Q: What surface does this 74-residue minibinder cover on its target, a DUF7673 domain-containing protein from Hyphomicrobiales?

The target is: MEDRVRFALEKLLNVAHEDTGQGLRVANFLLAWWNAEVHGGFDLTDLSNVDPHIGEDMATIFTFLAREDDVVYPYDYRSEIEQIIGRWRPQAESA

The starting binder is: SPRIERLRLTRAELERLLAAVRQNPELSPEKRQGFEVSVENALAVAALRPPEEEVAIPGSPENYAELLAVFEAA

Modelled complex:
Amino acid sequence: MEDRVRFALEKLLNVAHEDTGQGLRVANFLLAWWNAEVHGGFDLTDLSNVDPHIGEDMATIFTFLAREDDVVYPYDYRSEIEQIIGRWRPQAESA
Amino acid sequence: SPRIERLRLTRAELERLLAAVRQNPELSPEKRQGFEVSVENALAVAALRPPEEEVAIPGSPENYAELLAVFEAA
């Protein structure tokens, strides 16, 4: 994962911890990447409901994923993703 | 051309595969980490389904073949 993609991901991870509507929408984006079947998808109209710089970071991730020849996950950020799940999907732990 | 393969396993087979991924001495640390995430994500899906229902692990043909080889060696 190149530095530009990693910087975008780290910014999105920080935003996803905010107790705001934007934090929820960024969490939905990241969790759709991690495991959409478990955590739900990302509504593309929510791109109108995040700050422009956050939308640009999402586009950086999207472009990275579109160019990969394989299914890739943000493996190094697993603990951060699990914290986001606990924050925004508290009922998922009982499955 | 990039084609995604799908390794389809039941919950019990996924549990065996996870143990095999963790224990296989031939896997690099990076491959082990990636396969662990993929198998654990599939197990999270399997927890929402009947235990006999198969769940897919998507991946490149190379990763599919490697993961299948880990499963068959266990």
């Amino acid at each position: 994962m190149e530095d530009r993609v990693r910087f975008a991901l780290e910014k999105l991870l920080n935003v996803a911890h905010e107790d705001t509507g934007q934090g929820l929408r960024v969490a939905n984006f990241l969790l759709a990447w991690w495991n959409a079947e478990v955590h739900g998808g990302f509504d593309l109209t929510d791109l109108s409901n995040v700050d422009p710089h956050i939308g640009e970071d999402m586009a950086t991730i999207f472009t990275f994923l579109a160019r990969e020849d394989d299914v890739v996950y943000p493996y190094d950020y697993r603990s951060e993703i699990e914290q986001i799940i606990g924050r925004w999907r508290p009922q998922a732990e009982s499955a | 051309s990039p084609r995604i393969e799908r390794l389809r396993l039941t919950r019990a087979e996924l549990e065996r595969l996870l143990a095999a991924v963790r224990q296989n001495p031939e896997l690099s640390p990076e491959k082990r980490q990636g396969f662990e995430v993929s198998v654990e994500n599939a197990l999270a899906v399997a927890a929402l389904r009947p235990p006999e229902e198969e769940v897919a692990i998507p991946g490149s043909p190379e990763n599919y073949a490697e993961l299948l080889a880990v499963f068959e060696a266990a």

A: It covers a patch of helices and loops, where the target's aromatic Trp34, Tyr73 and Tyr75 are joined by Asn35, Val38, Val71 and the charged Glu37, Asp70 and Arg78. All structures and outcomes here are computed, with none measured in a laboratory. Each design makes replacements in the best binder so far, called the reference.

Q: Is the variant with leucine 48 to valine and proline 58 to serine a poorer binder than the start?

A: Yes, it is predicted to be far poorer. Binder Leu48, in helix 2, rests against target Val38 and Ala95, and Pro58, in strand 2, against target Val71. The variant has no reliable placement. Lost nonpolar contact is a plausible cause, at either position.

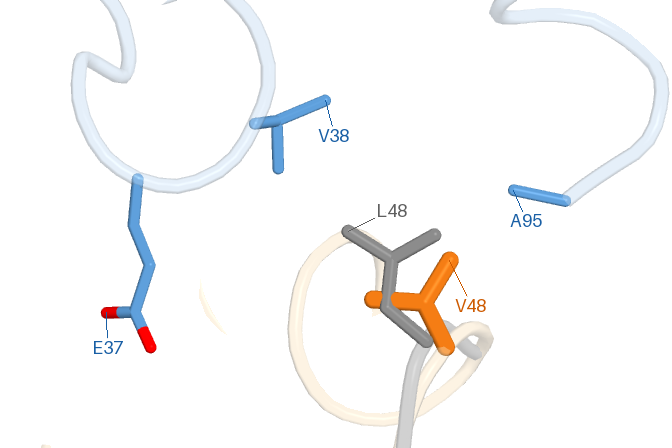
Leucine 48 to valine, with the old side chain gray, the new one orange, and target Glu37, Val38 and Ala95 blue. Dashes in these pictures mark polar contacts in a single prediction; only those that persist from model to model count as bonds in the text.

Q: Does asparagine 41 to histidine tighten or loosen the modelled complex?

A: It loosens it greatly. Binder Asn41, in helix 2, hydrogen-bonds to the backbone of target Trp34 and, through its own backbone, to target Asn35. With histidine, no convincing complex emerges, so the ring seems poorly accommodated in this sequence.

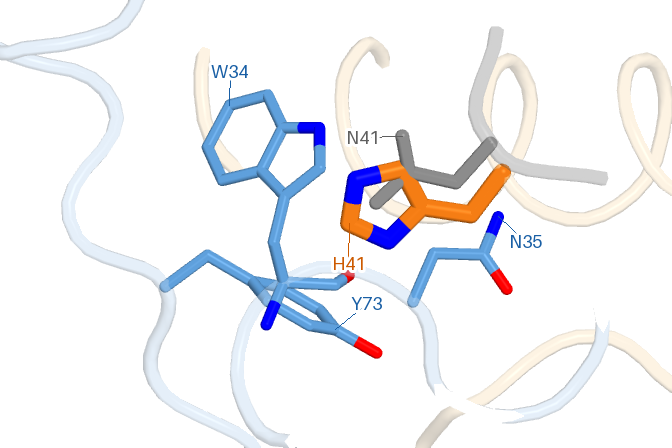
Asparagine 41 to histidine, beside target Trp34, Asn35 and Tyr73.

Q: Can glutamate 40 to arginine with leucine 48 to alanine be regarded as beneficial?

A: No, the pair is predicted to be highly detrimental. Binder Glu40, in helix 2, forms a salt bridge with target Arg78, which arginine would probably repel, while alanine has less reach toward target Val38. The binder's position becomes uncertain, and either replacement could be responsible.

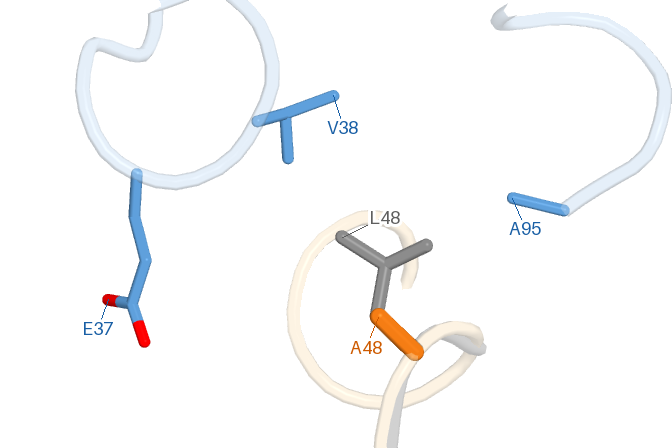
Leucine 48 to alanine, with target Glu37, Val38 and Ala95.

Q: Do glutamine 33 to glutamate, asparagine 41 to glutamine and arginine 49 to lysine make this a weaker binder?

A: Yes, far weaker in the prediction. In the reference, binder Gln33 lies against target Tyr75, Asn41 bonds to target Trp34 and Asn35, and loop residue Arg49 pairs with target Glu37. These conservative replacements leave no dependable arrangement, suggesting that exact length or charge matters.

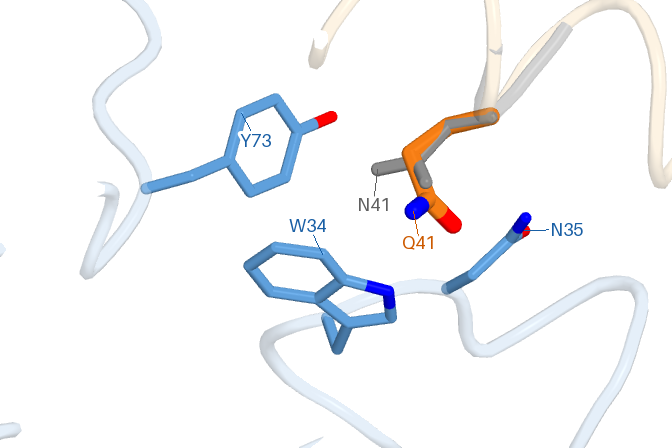
Asparagine 41 to glutamine, near target Trp34, Asn35 and Tyr73.

Q: Is the binder worse after glycine 34 to lysine?

A: No, it is predicted to bind better, and becomes the reference. Binder Gly34, in helix 2, only grazes target Tyr75. Lysine lies against that ring and forms a salt bridge with target Asp70. Its long hydrocarbon stem and positive tip appear to suit an aromatic surface beside an acid.

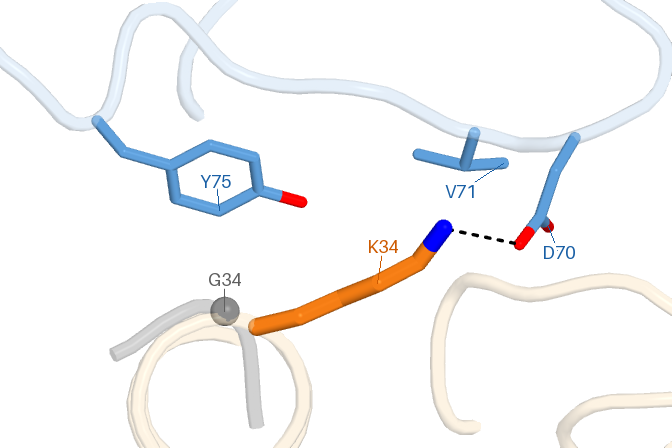
Glycine 34 to lysine, with target Asp70, Val71 and Tyr75.

Q: Following valine 37 to leucine, asparagine 41 to leucine and asparagine 63 to arginine, how does the binder compare?

A: Its predicted binding is far worse. Binder Val37 nestles among target Trp34, Tyr73 and Tyr75, and Asn63, in helix 3, hydrogen-bonds to target Asp70. The variant cannot be placed reliably. Leucine cannot supply the side-chain hydrogen bond of binder Asn41, though the other replacements may also hurt.

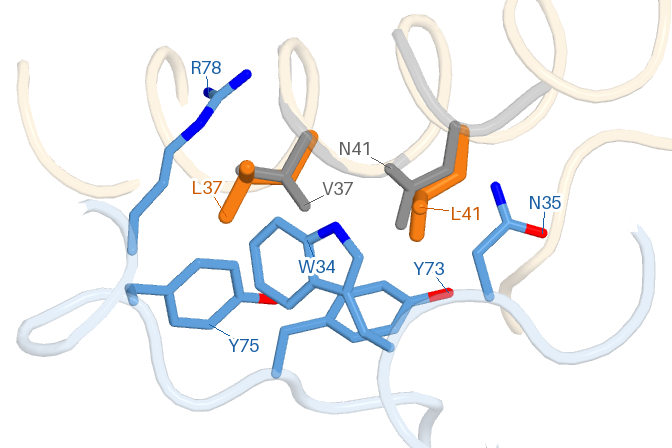
Valine 37 to leucine and asparagine 41 to leucine, with target Trp34, Asn35, Tyr73 and Tyr75.

Q: Is the variant with glutamate 5 to arginine, asparagine 41 to histidine and tyrosine 64 to phenylalanine a poorer binder?

A: No, it is a better one by prediction, and all three replacements carry forward. Binder His41 keeps asparagine's hydrogen bonds and adds packing against target Trp34 and Tyr73. Binder positions 5 and 64 make no lasting target contact before or after. Since histidine alone fares badly in the starting binder, its value may depend on Lys34 or on these two companions.

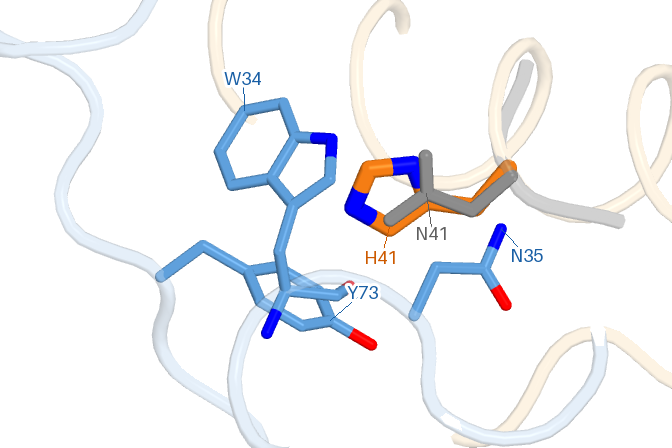
Asparagine 41 to histidine, with target Trp34, Asn35 and Tyr73.

Q: Does glutamate 40 to lysine tighten or loosen the modelled complex?

A: It loosens it sharply. The salt bridge to target Arg78 disappears, and lysine leans on target Tyr75 instead. Binder Gln33 also loses target Tyr75, and binder Val37 loses target Trp34. This lone replacement suggests that an acid facing Arg78 helps seat helix 2.

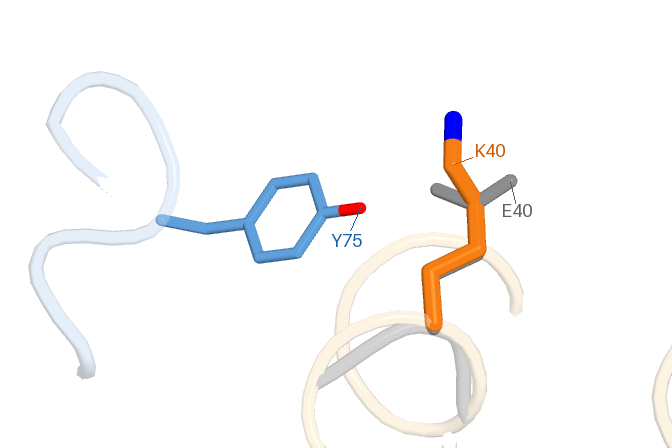
Glutamate 40 to lysine, with target Tyr75.

Q: Can arginine 3 to glutamine, lysine 34 to methionine and leucine 48 to isoleucine be considered beneficial?

A: No, together they are very detrimental to computed binding. In the reference, loop residue Arg3 hydrogen-bonds to the backbone of target Glu68, Lys34 touches target Tyr75, and Leu48 meets target Val38. The variant finds no settled position. Removing positive charges near an acidic target loop may contribute, as may isoleucine's different branching.

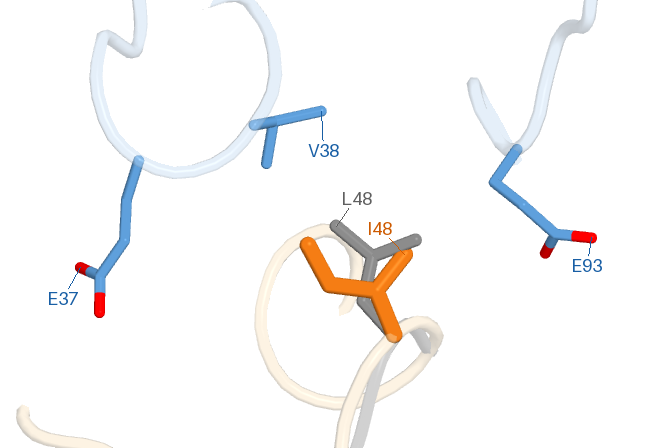
Leucine 48 to isoleucine, with target Glu37, Val38 and Glu93.

Q: Do serine 38 to glutamate and histidine 41 to glutamine weaken the binder?

A: Yes, it is expected to be much weaker. Binder Ser38, in helix 2, only brushes target Tyr73, which the His41 ring also contacts. No trustworthy complex remains, so the cause is unclear: it could be the lost ring or a larger, charged group beside that tyrosine.

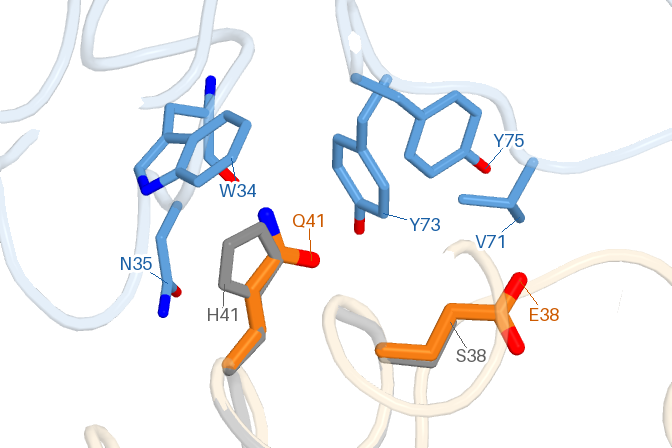
Histidine 41 to glutamine and serine 38 to glutamate, with target Trp34, Asn35 and Tyr73.

Q: Is the binder worse after glutamate 66 to isoleucine and leucine 68 to lysine?

A: No, it binds better in the model and becomes the reference. Neither helix 3 position has a stable target contact before or after, although binder Lys34 gains a hydrogen bond to target Tyr75. The effect seems indirect, and contacts at the replaced positions do not explain it.

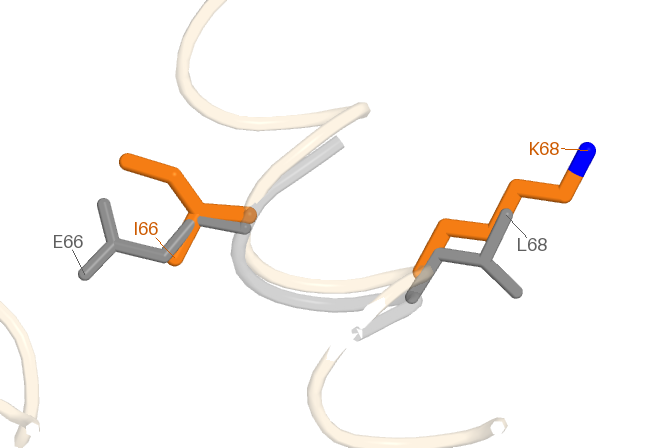
Glutamate 66 to isoleucine and leucine 68 to lysine, with no target residue close enough to draw.

Q: Following arginine 3 to leucine and histidine 41 to asparagine, how does the binder compare?

A: It is predicted to bind worse than the reference. Binder Leu3 loses the hydrogen bond to the backbone of target Glu68. Binder Asn41 keeps histidine's hydrogen bonds but gives up its packing against target Trp34 and Tyr73. Either loss could account for the decline.

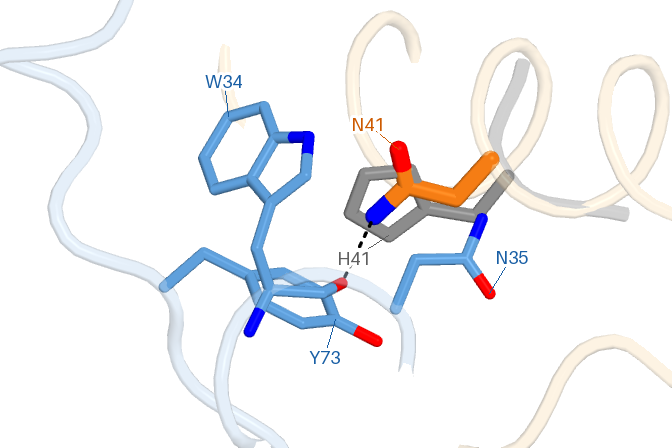
Histidine 41 to asparagine, beside target Trp34, Asn35 and Tyr73.

Q: Is the variant with lysine 34 to tryptophan and asparagine 63 to lysine a poorer binder?

A: Yes, far poorer as modelled. The new tryptophan still lies against target Tyr75, but lacks lysine's salt bridge to target Asp70 and its hydrogen bonds to Tyr75 and the Val71 backbone. Binder position 63 also loses its bond to Asp70. Gains at binder Ile4, Gln33 and Ser60 apparently cannot make up for this polar network.

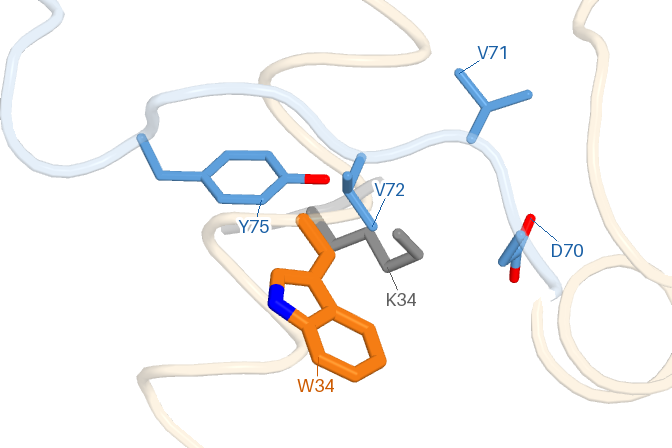
Lysine 34 to tryptophan, with target Asp70, Val71, Val72 and Tyr75.

Q: Do glutamate 40 to tryptophan and histidine 41 to tyrosine tighten or loosen the computed complex?

A: They loosen it severely, leaving the binder without a clear placement. Tryptophan cannot reproduce the salt bridge to target Arg78, and tyrosine may be too long for histidine's site by the backbone of target Trp34. Their effects cannot be separated.

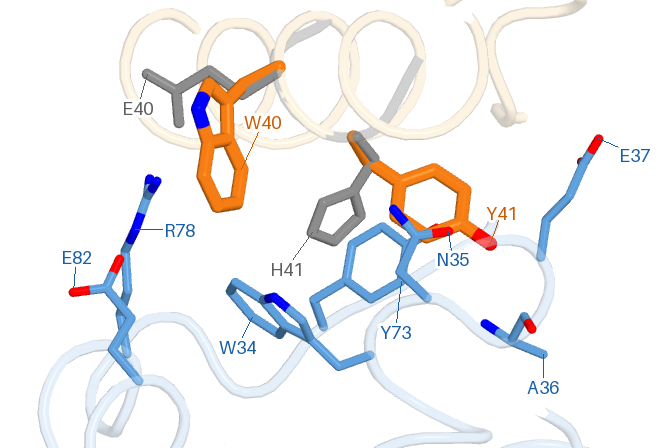
Histidine 41 to tyrosine and glutamate 40 to tryptophan, with target Trp34, Asn35, Tyr73 and Arg78.

Q: Are glutamate 26 to aspartate, serine 38 to methionine and histidine 41 to glutamine beneficial for engaging the target?

A: No, they are predicted to be strongly detrimental. Binder loop position 26 still has no steady contact, and Met38 only skims target Tyr73. Gln41 retains histidine's packing but trades the bond to target Trp34's backbone for one to Asn35. Binder Lys34 loses its bond to target Tyr75, and Pro58 its contact with target Val71, hinting at a shifted fit.

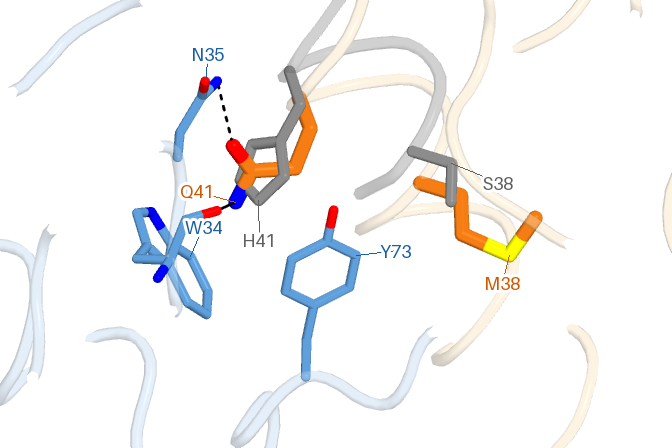
Histidine 41 to glutamine and serine 38 to methionine, with target Trp34, Asn35 and Tyr73.

Q: Do arginine 3 to proline, glutamate 40 to methionine and alanine 44 to lysine make a weaker binder?

A: Yes, predicted binding is far weaker, with no credible docked arrangement. Proline cannot donate a hydrogen bond to target Glu68, and methionine offers target Arg78 no charge. Binder Ala44, in helix 2, lightly touches target Asn35 and Val38, where lysine might be crowded. Any of these could contribute.

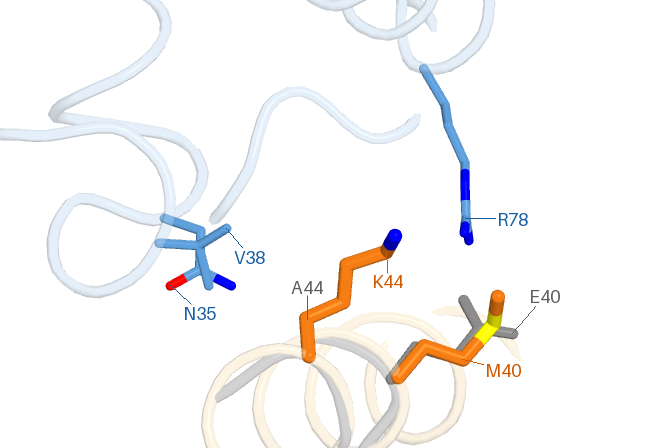
Alanine 44 to lysine and glutamate 40 to methionine, with target Asn35, Val38 and Arg78.

Q: Is the binder worse after glutamine 33 to arginine, valine 37 to phenylalanine and histidine 41 to glutamine?

A: Yes, it is expected to bind worse. Binder Arg33 adds a salt bridge to target Asp76, and Phe37 extends its packing to target Arg78. However, Gln41 keeps only histidine's hydrogen bonds, losing its packing, and Lys34 loses its bond to target Tyr75. The losses seem to outweigh the additions.

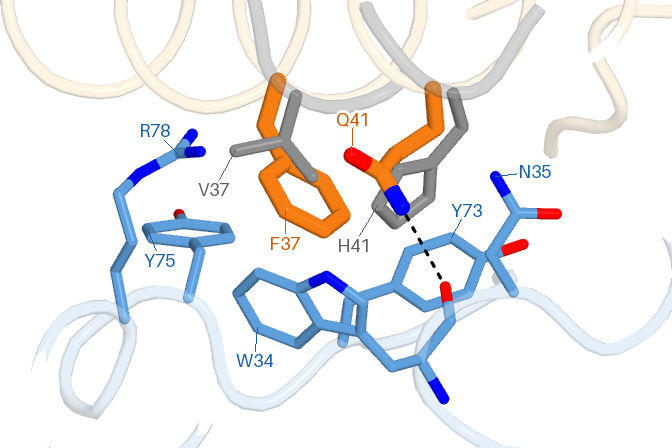
Valine 37 to phenylalanine and histidine 41 to glutamine, with target Trp34, Asn35, Tyr73, Tyr75 and Arg78.

Q: Following glutamine 33 to phenylalanine, lysine 34 to isoleucine and serine 38 to threonine, how does the binder compare?

A: It binds far worse in the prediction. Binder Phe33 and Ile34 still touch target Tyr75, and Thr38, like serine, hardly reaches target Tyr73. Lysine's salt bridge and hydrogen bonds vanish, and binder Val37 loses Tyr73, while binder Ile4 and Ser60 gain contacts. Nonpolar packing seems an inadequate substitute for lysine, though that replacement is not isolated.

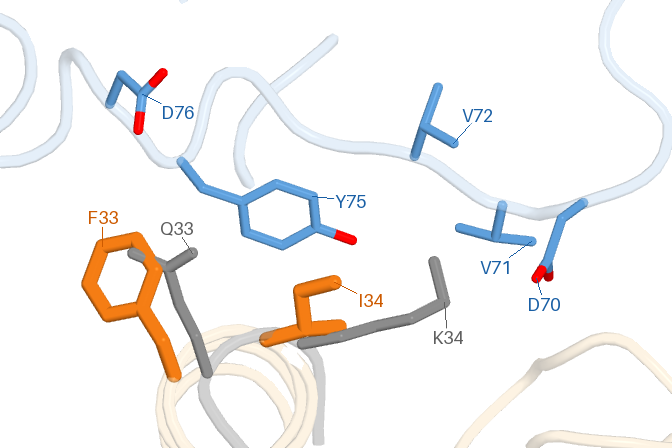
Lysine 34 to isoleucine and glutamine 33 to phenylalanine, with target Asp70, Val71 and Tyr75.

Q: Which design is best overall?

A: The one combining glutamate 5 to arginine, glycine 34 to lysine, asparagine 41 to histidine, tyrosine 64 to phenylalanine, glutamate 66 to isoleucine and leucine 68 to lysine. It is predicted to bind far better than the start, with a confidently modelled interface.

Its sequence is: SPRIRRLRLTRAELERLLAAVRQNPELSPEKRQKFEVSVEHALAVAALRPPEEEVAIPGSPENFAILKAVFEAA

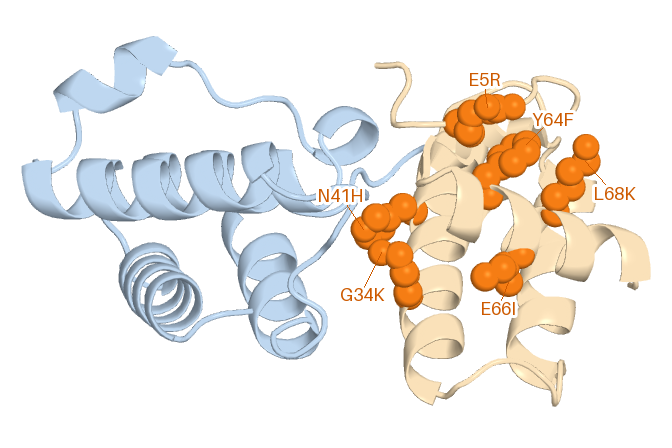
The whole final complex, with the target pale blue, the binder pale orange and side chains that differ from the start as orange spheres.

Q: What does this target want from a binder?

A: The predictions favor a helix 2 that covers the aromatic patch between complementary charges: lysine at binder position 34 for target Asp70 and Tyr75, and glutamate at 40 for target Arg78. Single replacements support both. Between them, the favored binder has compact valine at 37, followed by histidine at 41, which combines packing with a bond to target Trp34's backbone but succeeds only alongside other replacements.

With less direct support, the predictions favor keeping binder Arg3 and Asn63 for hydrogen bonds to the acidic loop, Leu48 and Pro58 for the target's valines, Arg49 for target Glu37, and small residues at binder positions 38 and 44. They disfavor a positive charge at 40, and designs that put a nonpolar residue at 34 or glutamine, leucine or tyrosine at 41.